Engineer: The target is a bacterial 4-carboxymuconolactone decarboxylase domain protein, and the binder is a 64-residue minibinder.

Target sequence: MSRIGDFPDDDVAGWIQRSPDIGTAMANYTHAVYTKGRLPMRVRELARMVIALDNECVVCQNTRDGEGAAAGVDEELYVHAAEWRTWPGYSPAERVAAEFAHRFATEHTALRDDENFWARAGEHFDPELLTDLALSCAMWLGMGRMLRTLDIGQSCKITL

Starting binder: GLSREEKLAKYRNMLAYNQAGRAETKAQIAAVPDGSPEAAMLRFKKFFHKNYRDIAQQKIKKLQ

Modelled complex:
Amino acid sequence: MSRIGDFPDDDVAGWIQRSPDIGTAMANYTHAVYTKGRLPMRVRELARMVIALDNECVVCQNTRDGEGAAAGVDEELYVHAAEWRTWPGYSPAERVAAEFAHRFATEHTALRDDENFWARAGEHFDPELLTDLALSCAMWLGMGRMLRTLDIGQSCKITL
Amino acid sequence: GLSREEKLAKYRNMLAYNQAGRAETKAQIAAVPDGSPEAAMLRFKKFFHKNYRDIAQQKIKKLQ
């Protein structure tokens, strides 16, 4: 049972009805991240998965994109996300996005002041793509943390 | 724990449920004004049906 009432285990969207105006704004934000974002899909999915791990959000960690295979997104991308620093299967750009996502979630003020990081990020992402990355990470951090905190959709264990 | 056959049945049910849910929400989106709060809520629901369908498909493939 979630902290805001009962929902079917597979109805992670039910909470949005409890706050229709804020929920509509969040639904539109989510839609924009996935349909208007300019990040390559591998970059987007790695950053998302890193945030999902930092949020300890079970439903977030199990989410996949059905167009992923065509864009080079496979289970190898997801299972190594906790080792984003070292697994050799990520490109330099993908590793920068993973670093941004993790440090955004866990040490944002140290990240802000890290001149070396921003020099590396600038080699791979222009200001528009960095804006997409940051706004997407803000959405995933907020939504995943909320789902975890309120215990919405966290009992659905795919690996039973 | 669940046997391989019990896991397959679980994920096939999950697949069927979310395929139907995605199709239903898609039809419902077409029946409401574009840009409406109703459309936004239905797209949100459709997004989660799509994700659970995709998870179920991957799990079935891995177990076969």

What is the site like?

Analyst: All structures and binding outcomes here are computed predictions, with no experimental measurement behind them. The target offers a largely nonpolar surface, including V12, A13, W15, I16, A27, Y34 and M143, along with a polar stretch from N62 to D65 and a tail from K157 to L160. The binder's second helix makes most of the contacts, while its first reaches target D10 and K157.

Engineer: Each step mutates the incumbent, the best binder so far, and is compared with it. Does the binder bind the target better with D54->E?

Analyst: No, it is predicted to bind about the same. On the second helix, D54 hydrogen bonds to the backbone of target G66. Glutamate keeps that bond and the negative charge, and also rests against G66, but the extra length seems to add little. D54 stays.

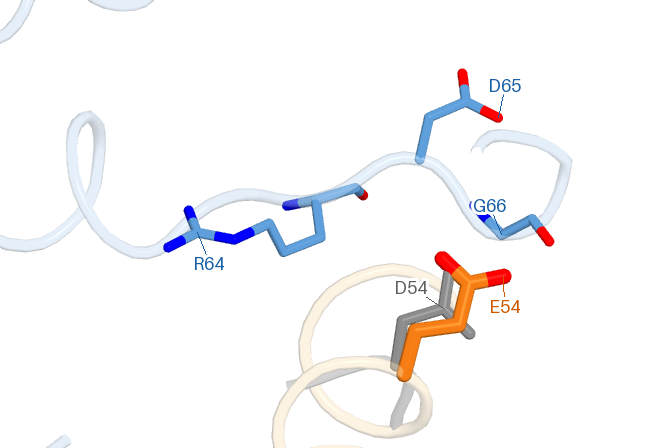
D54->E beside target R64, D65 and G66, with the old side chain gray, the new one orange and target residues blue. Dashes in these pictures mark polar contacts in a single prediction; some don't hold up in repeat predictions, and the text doesn't count them.

Engineer: Briefly, what does R43->H do to binding?

Analyst: It impairs predicted binding, so R43 stays. This second-helix arginine hydrogen bonds to target N28 and lies against target H31. With histidine, the binder cannot be placed reliably. A short, mostly neutral ring may be a poor substitute for a flexible, charged chain.

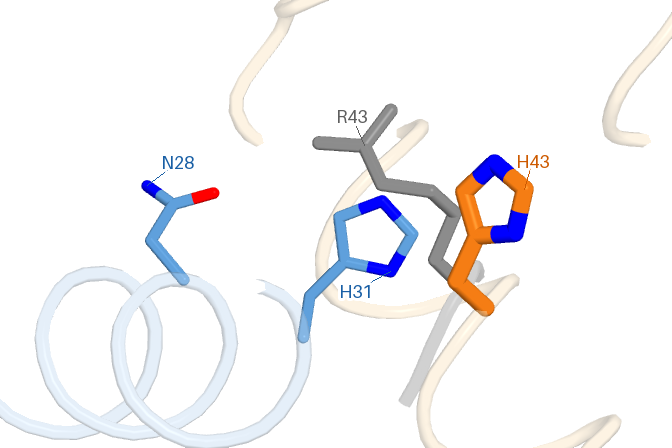
R43->H with target N28 and H31.

Engineer: Is the combination of Y17->N, K45->M and Y52->I favourable for binding?

Analyst: No, it is predicted to be unfavourable, and the incumbent stands. Binder Y17, on the first helix, meets target D10. On the second, K45 grazes target A13 and Y52 sits against target V12 and V59. The variant has no dependable pose. Losing the aromatic rings could matter, but the three effects cannot be separated.

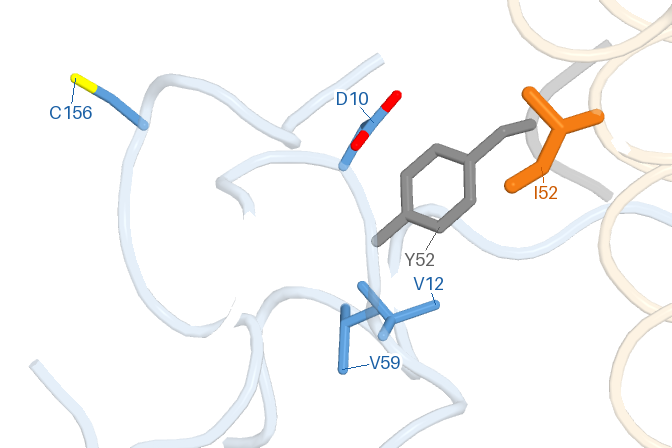
Y52->I among target D10, V12, V59 and C156.

Engineer: A quick check on R43->K: gain, loss, or wash?

Analyst: A predicted wash, so arginine remains. Lysine makes no lasting target contact, and the pose shifts: binder Y17 gains a hydrogen bond to target D10, for example, while binder F47 leaves target T30. Arginine's bond to target N28 therefore looks dispensable, at least while the side chain stays flexible and positive.

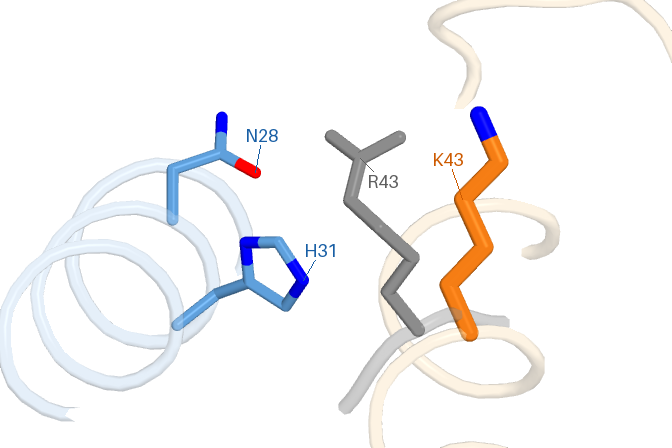
R43->K near target N28 and H31.

Engineer: How do Y11->N, F47->Y and Y52->L together alter the interaction?

Analyst: The predicted interaction is diminished, and none is kept. Binder Y11, on the first helix, only brushes the target's tail. Binder F47 rests on target T30 and Y34, and binder Y52 on target V12 and V59. The new placement is uncertain. Both sets that replace Y52 fare worse, which suggests a role for its ring without isolating it.

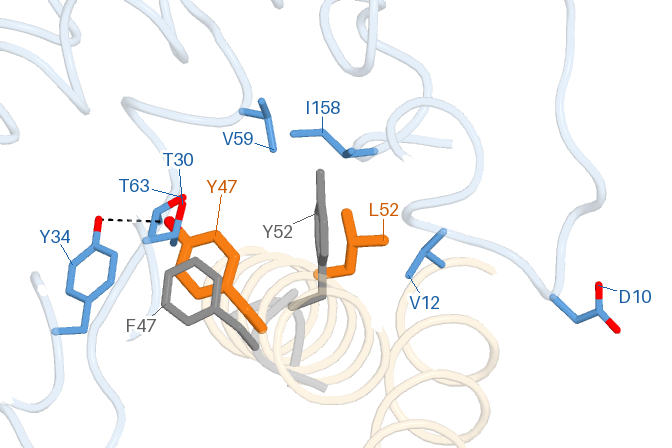
Y52->L and F47->Y with target V12, T30, Y34 and V59.

Engineer: Does the binder bind better with F47->I alone?

Analyst: No, predicted binding is worse, so F47 stays. No trustworthy pose emerges. The flat phenyl ring on the second helix probably covers target T30 and Y34 in a way that shorter, branched isoleucine cannot, although both are hydrophobic.

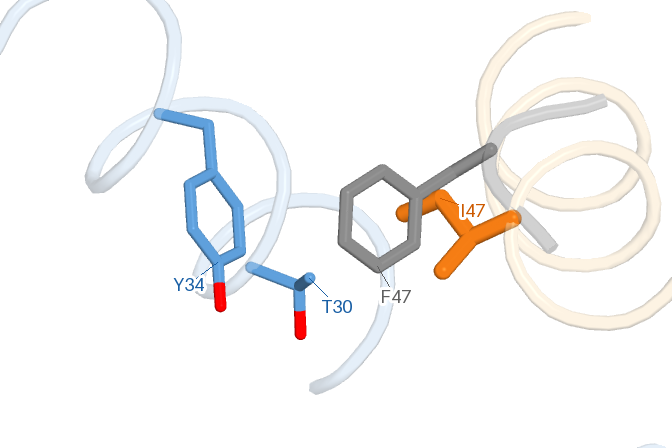
F47->I beside target T30 and Y34.

Engineer: In brief, I55->L and binding?

Analyst: It improves predicted binding, and L55 enters the incumbent. On the second helix, isoleucine touches target N62, T63 and I158, whereas leucine touches N62 and R64. Leucine branches farther from the backbone and generally suits a helix better, which may help. The contacts alone do not explain the gain, particularly as binder Y52 loses target V59.

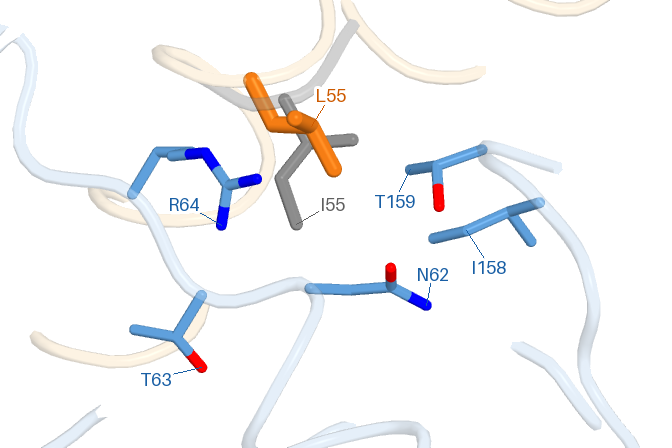
I55->L among target N62, T63, R64 and I158.

Engineer: Is Y11->G a favourable change?

Analyst: It is predicted to be neutral, and Y11 is retained. Either residue only skims target L160, and in the variant binder K59 picks up contact with L160. This tyrosine's ring appears to contribute little to the interface.

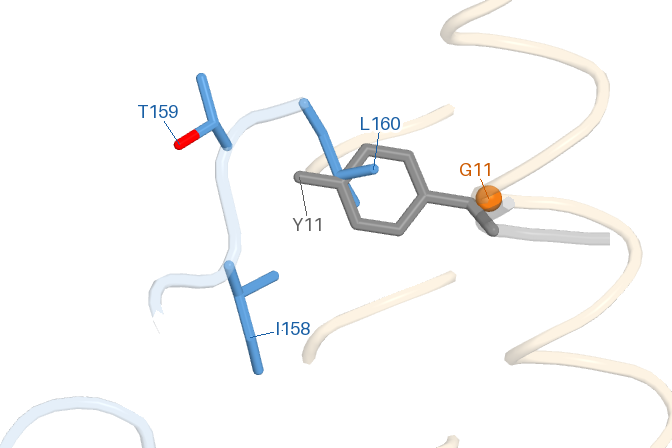
Y11->G near target I158, T159 and L160.

Engineer: Is R43->Y a gain, a loss, or a wash?

Analyst: A large predicted loss, so it is dropped. The incumbent's arginine lies against target H31, while the tyrosine variant has no reliable placement. With histidine also worse and lysine tolerated, this position seems to prefer a flexible, positive chain to a ring.

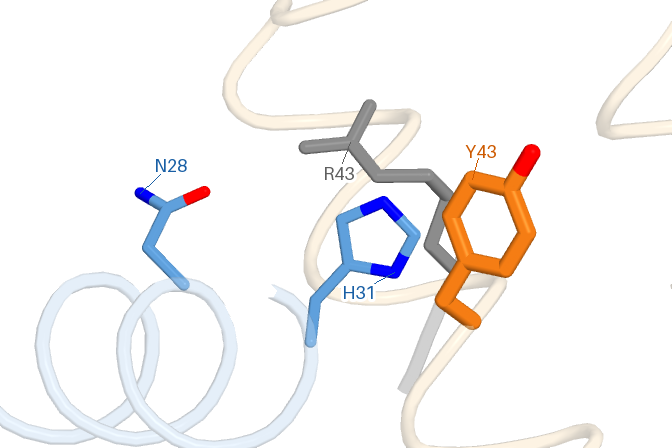
R43->Y with target N28 and H31.

Engineer: State how P37->T alters the interaction.

Analyst: The modelled interaction is greatly diminished, and P37 stays. Proline, early in the second helix, hardly reaches target T24. Threonine hydrogen bonds to T24 and touches target P20, but binder M41 loses target G23 and T24, and binder F47 loses target T30. Despite some gains elsewhere, the new bond may come at the expense of more useful packing.

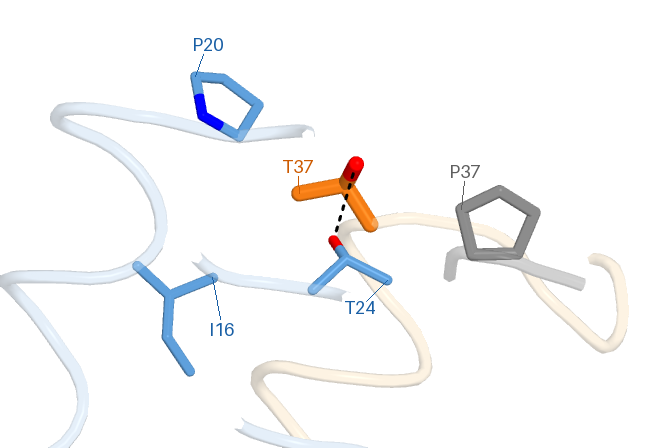
P37->T beside target I16, P20 and T24.

Engineer: Does the binder bind better with H49->R?

Analyst: No, it is expected to bind worse, so H49 remains. Here this second-helix histidine has no consistent partner, while arginine reaches the backbone of target D10 with a hydrogen bond. The contacts do not explain the loss, though pinning down a long, charged chain can cost more than a bond returns.

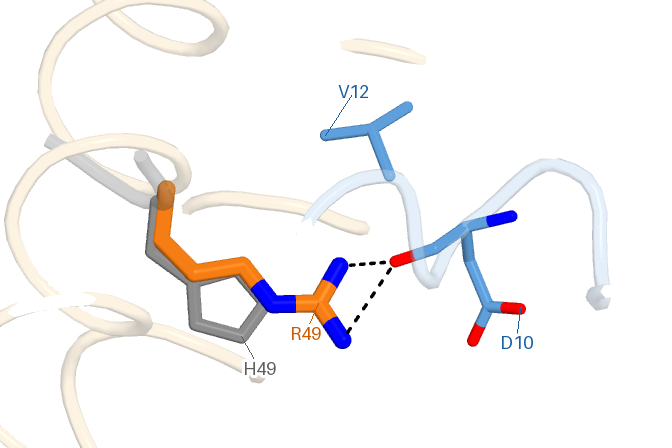
H49->R near target D10 and V12.

Engineer: Briefly, what do Y11->F, Y17->H and F48->M do to binding?

Analyst: They improve predicted binding, and all three are carried forward. Binder position 11 gives up its faint touch on target L160. Binder H17 still meets target D10, and M48, on the second helix, still meets target V12. Elsewhere, binder K10, H49 and Y52 gain packing against target L160, V12 and V59, respectively. Flexible methionine may let its neighbours settle, but the credit belongs to the set.

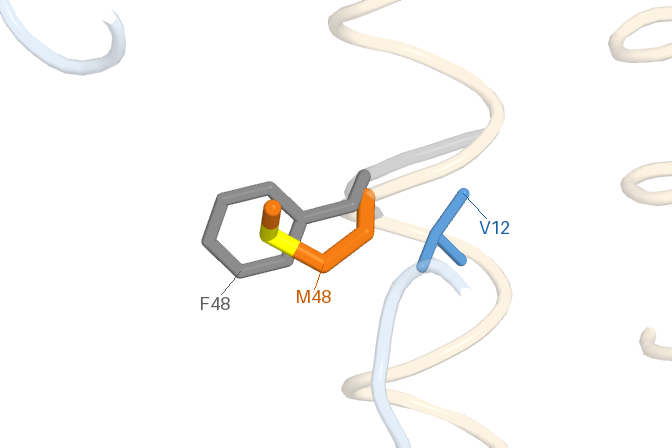
F48->M beside target V12.

Engineer: Would you call D54->N favourable?

Analyst: No, the prediction is unfavourable, and D54 is kept. Aspartate now lies along target R64, D65 and G66, bonding to the G66 backbone. Asparagine keeps R64 and bonds to the D65 backbone instead. It removes a negative charge near target D65 and E67, which might seem helpful, but the salt bridge from binder K50 to target D65 also disappears, perhaps outweighing that relief.

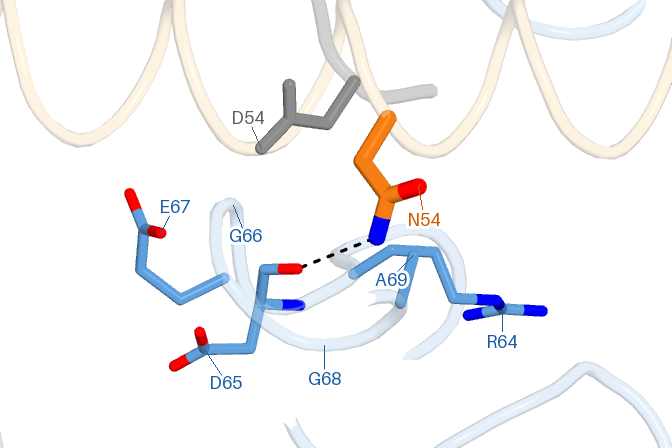
D54->N with target R64, D65, G66 and E67.

Engineer: K10->E, F44->D and M48->I together: gain, loss, or wash?

Analyst: A large computed loss, leaving the incumbent unchanged. Binder K10 bonds to the backbone of target K157, and binder M48 touches target V12. From the second helix, F44 nestles among target A13, W15, I16, A27, T30 and M143. The variant has no credible pose. Putting a charge into that nonpolar pocket is a plausible cause, though the other mutations may contribute.

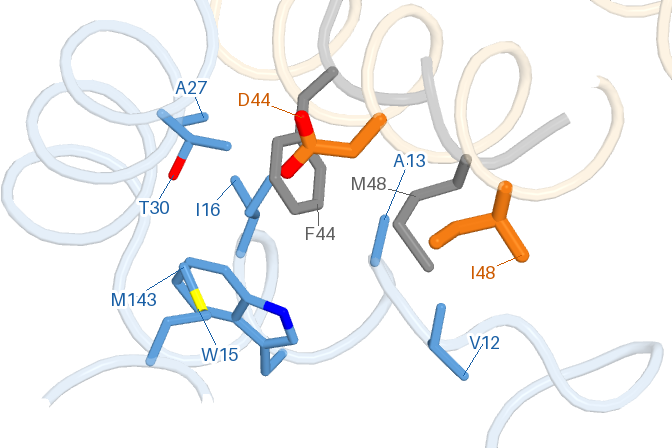
F44->D and M48->I among target V12, W15, I16, T30 and M143.

Engineer: How does F44->Y alter the interaction?

Analyst: The predicted interaction is sharply diminished, so F44 stays. Tyrosine keeps much of the pocket and adds target V12, but loses target A27 and M143. Binder M41 also loses target Q17 and G23. The only chemical difference is a hydroxyl, which suggests that the pocket has little room or tolerance for a polar group.

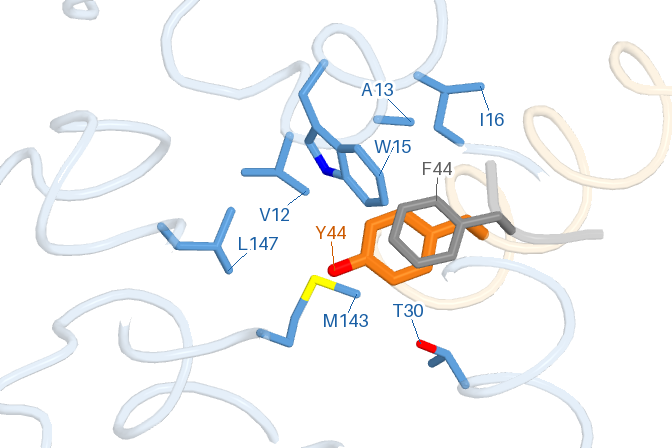
F44->Y among target V12, W15, I16, T30 and M143.

Engineer: Is binding better with D54->L?

Analyst: No, it is modelled as worse, and aspartate remains. Leucine touches only target R64, and its side chain cannot hydrogen bond to target G66. Glutamate keeps that bond and is tolerated, while asparagine and leucine lose it and fare worse, so an acidic group reaching this backbone seems useful.

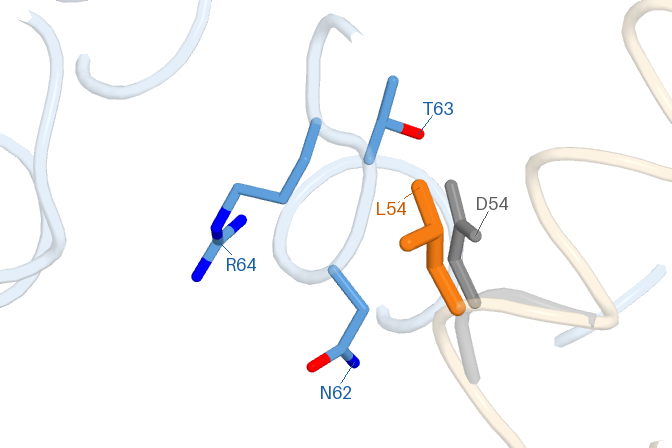
D54->L near target N62, T63 and R64, with the old binder laid onto the new pose.

Engineer: In short, what is the effect of H17->Y, M41->I and R53->I?

Analyst: They severely impair predicted binding, and none is adopted. On the second helix, M41 spans target I16, Q17, P20, G23 and T24, while isoleucine reaches only I16. Binder position 17 loosens its contact with target D10, and position 53 loses a faint one with target E67. Binder K50's salt bridge goes too. Isoleucine's shorter reach may matter, but it is not isolated here.

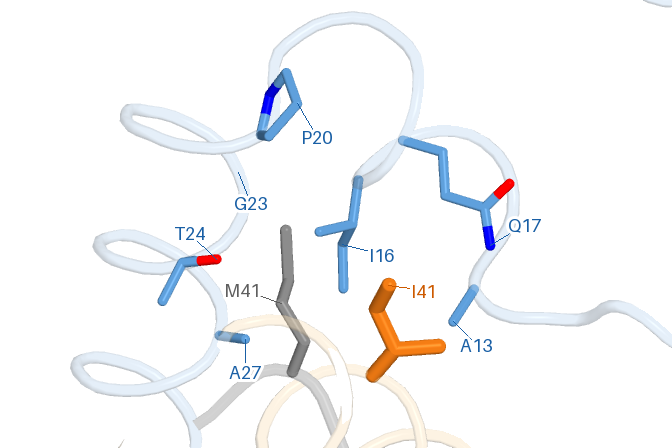
M41->I with target I16, Q17, P20, G23 and T24.

Engineer: Are P37->D, M41->I and K59->F favourable together?

Analyst: They are predicted to be neither favourable nor harmful, so the incumbent holds. Binder I41 again reaches only target I16, and binder D37 touches target T24 while sitting near the like charge of target D21. Late in the second helix, F59 replaces an unengaged lysine and meets target E75, I158, T159 and L160. That packing may offset a cost at position 41, or M41->I may simply cost little.

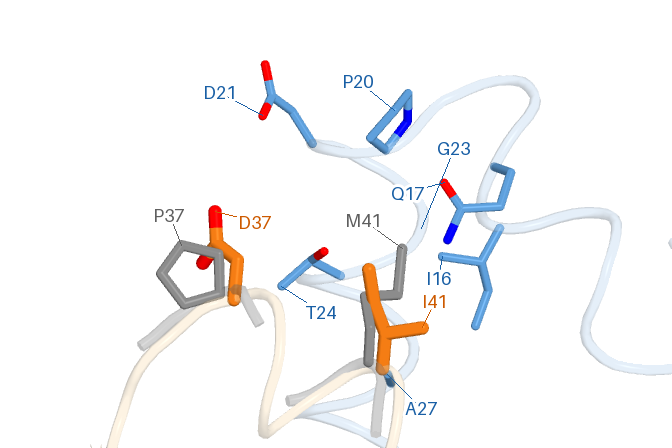
M41->I and P37->D near target I16, P20, D21 and T24.

Engineer: A quick check on K10->Y: gain, loss, or wash?

Analyst: A predicted gain, and Y10 joins the incumbent. On the first helix, lysine bonds to the backbone of target K157 and touches target L160. Tyrosine instead lies against K157, while target R64 trades contact with binder D54 for binder Q58. An aromatic face can sit well along a lysine's hydrocarbon chain, which may explain the benefit.

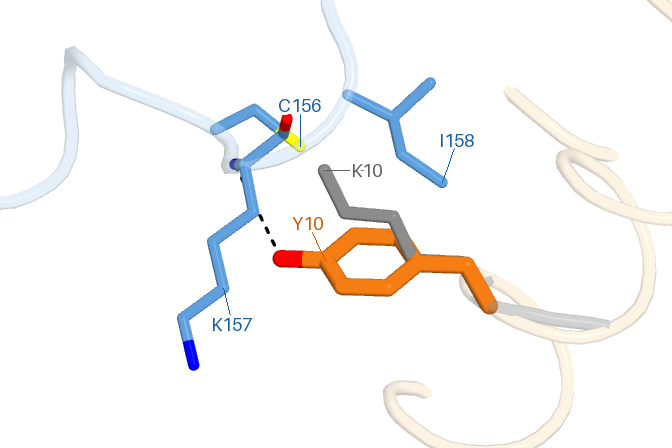
K10->Y beside target C156, K157 and I158, with the old binder laid onto the new pose.

Engineer: Which design ranks best overall?

Analyst: The one carrying K10->Y, Y11->F, Y17->H, F48->M and I55->L. It is predicted to bind far better than the start, with a confidently modelled interface.

Final binder: GLSREEKLAYFRNMLAHNQAGRAETKAQIAAVPDGSPEAAMLRFKKFMHKNYRDLAQQKIKKLQ

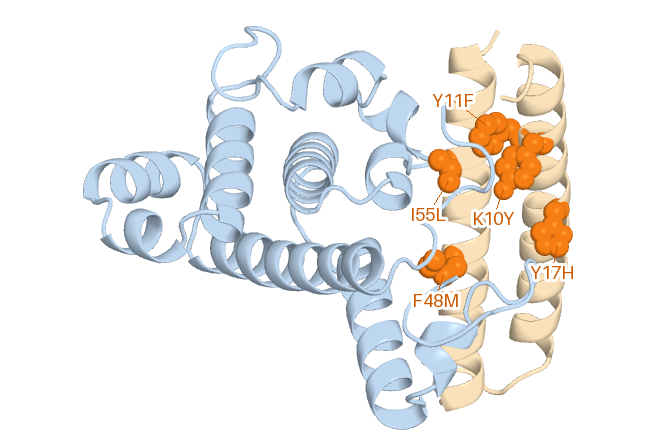
The whole final complex, with the target pale blue, the binder pale orange and side chains that differ from the start as orange spheres.

Engineer: What does this target want from a binder?

Analyst: The predictions favour a helix with a hydrophobic centre: phenylalanine at binder position 44 against target W15, I16, A27 and T30, and another at 47 against target T30 and Y34. Toward the edges, they favour leucine at 55 by target N62, tyrosine at 10 by target K157, a flexible positive residue at 43 and an acidic one at 54. Binder M41 covers target I16, binder M48 and Y52 cover target V12, and binder H17 meets target D10, although the evidence for these comes only from combined mutations.

They disfavour a polar group at binder position 44, isoleucine at 47, histidine or tyrosine at 43, and asparagine or leucine at 54. Threonine at 37 and arginine at 49 both add a hydrogen bond yet rank lower, so the predictions favour preserving the central packing over simply adding polar contacts.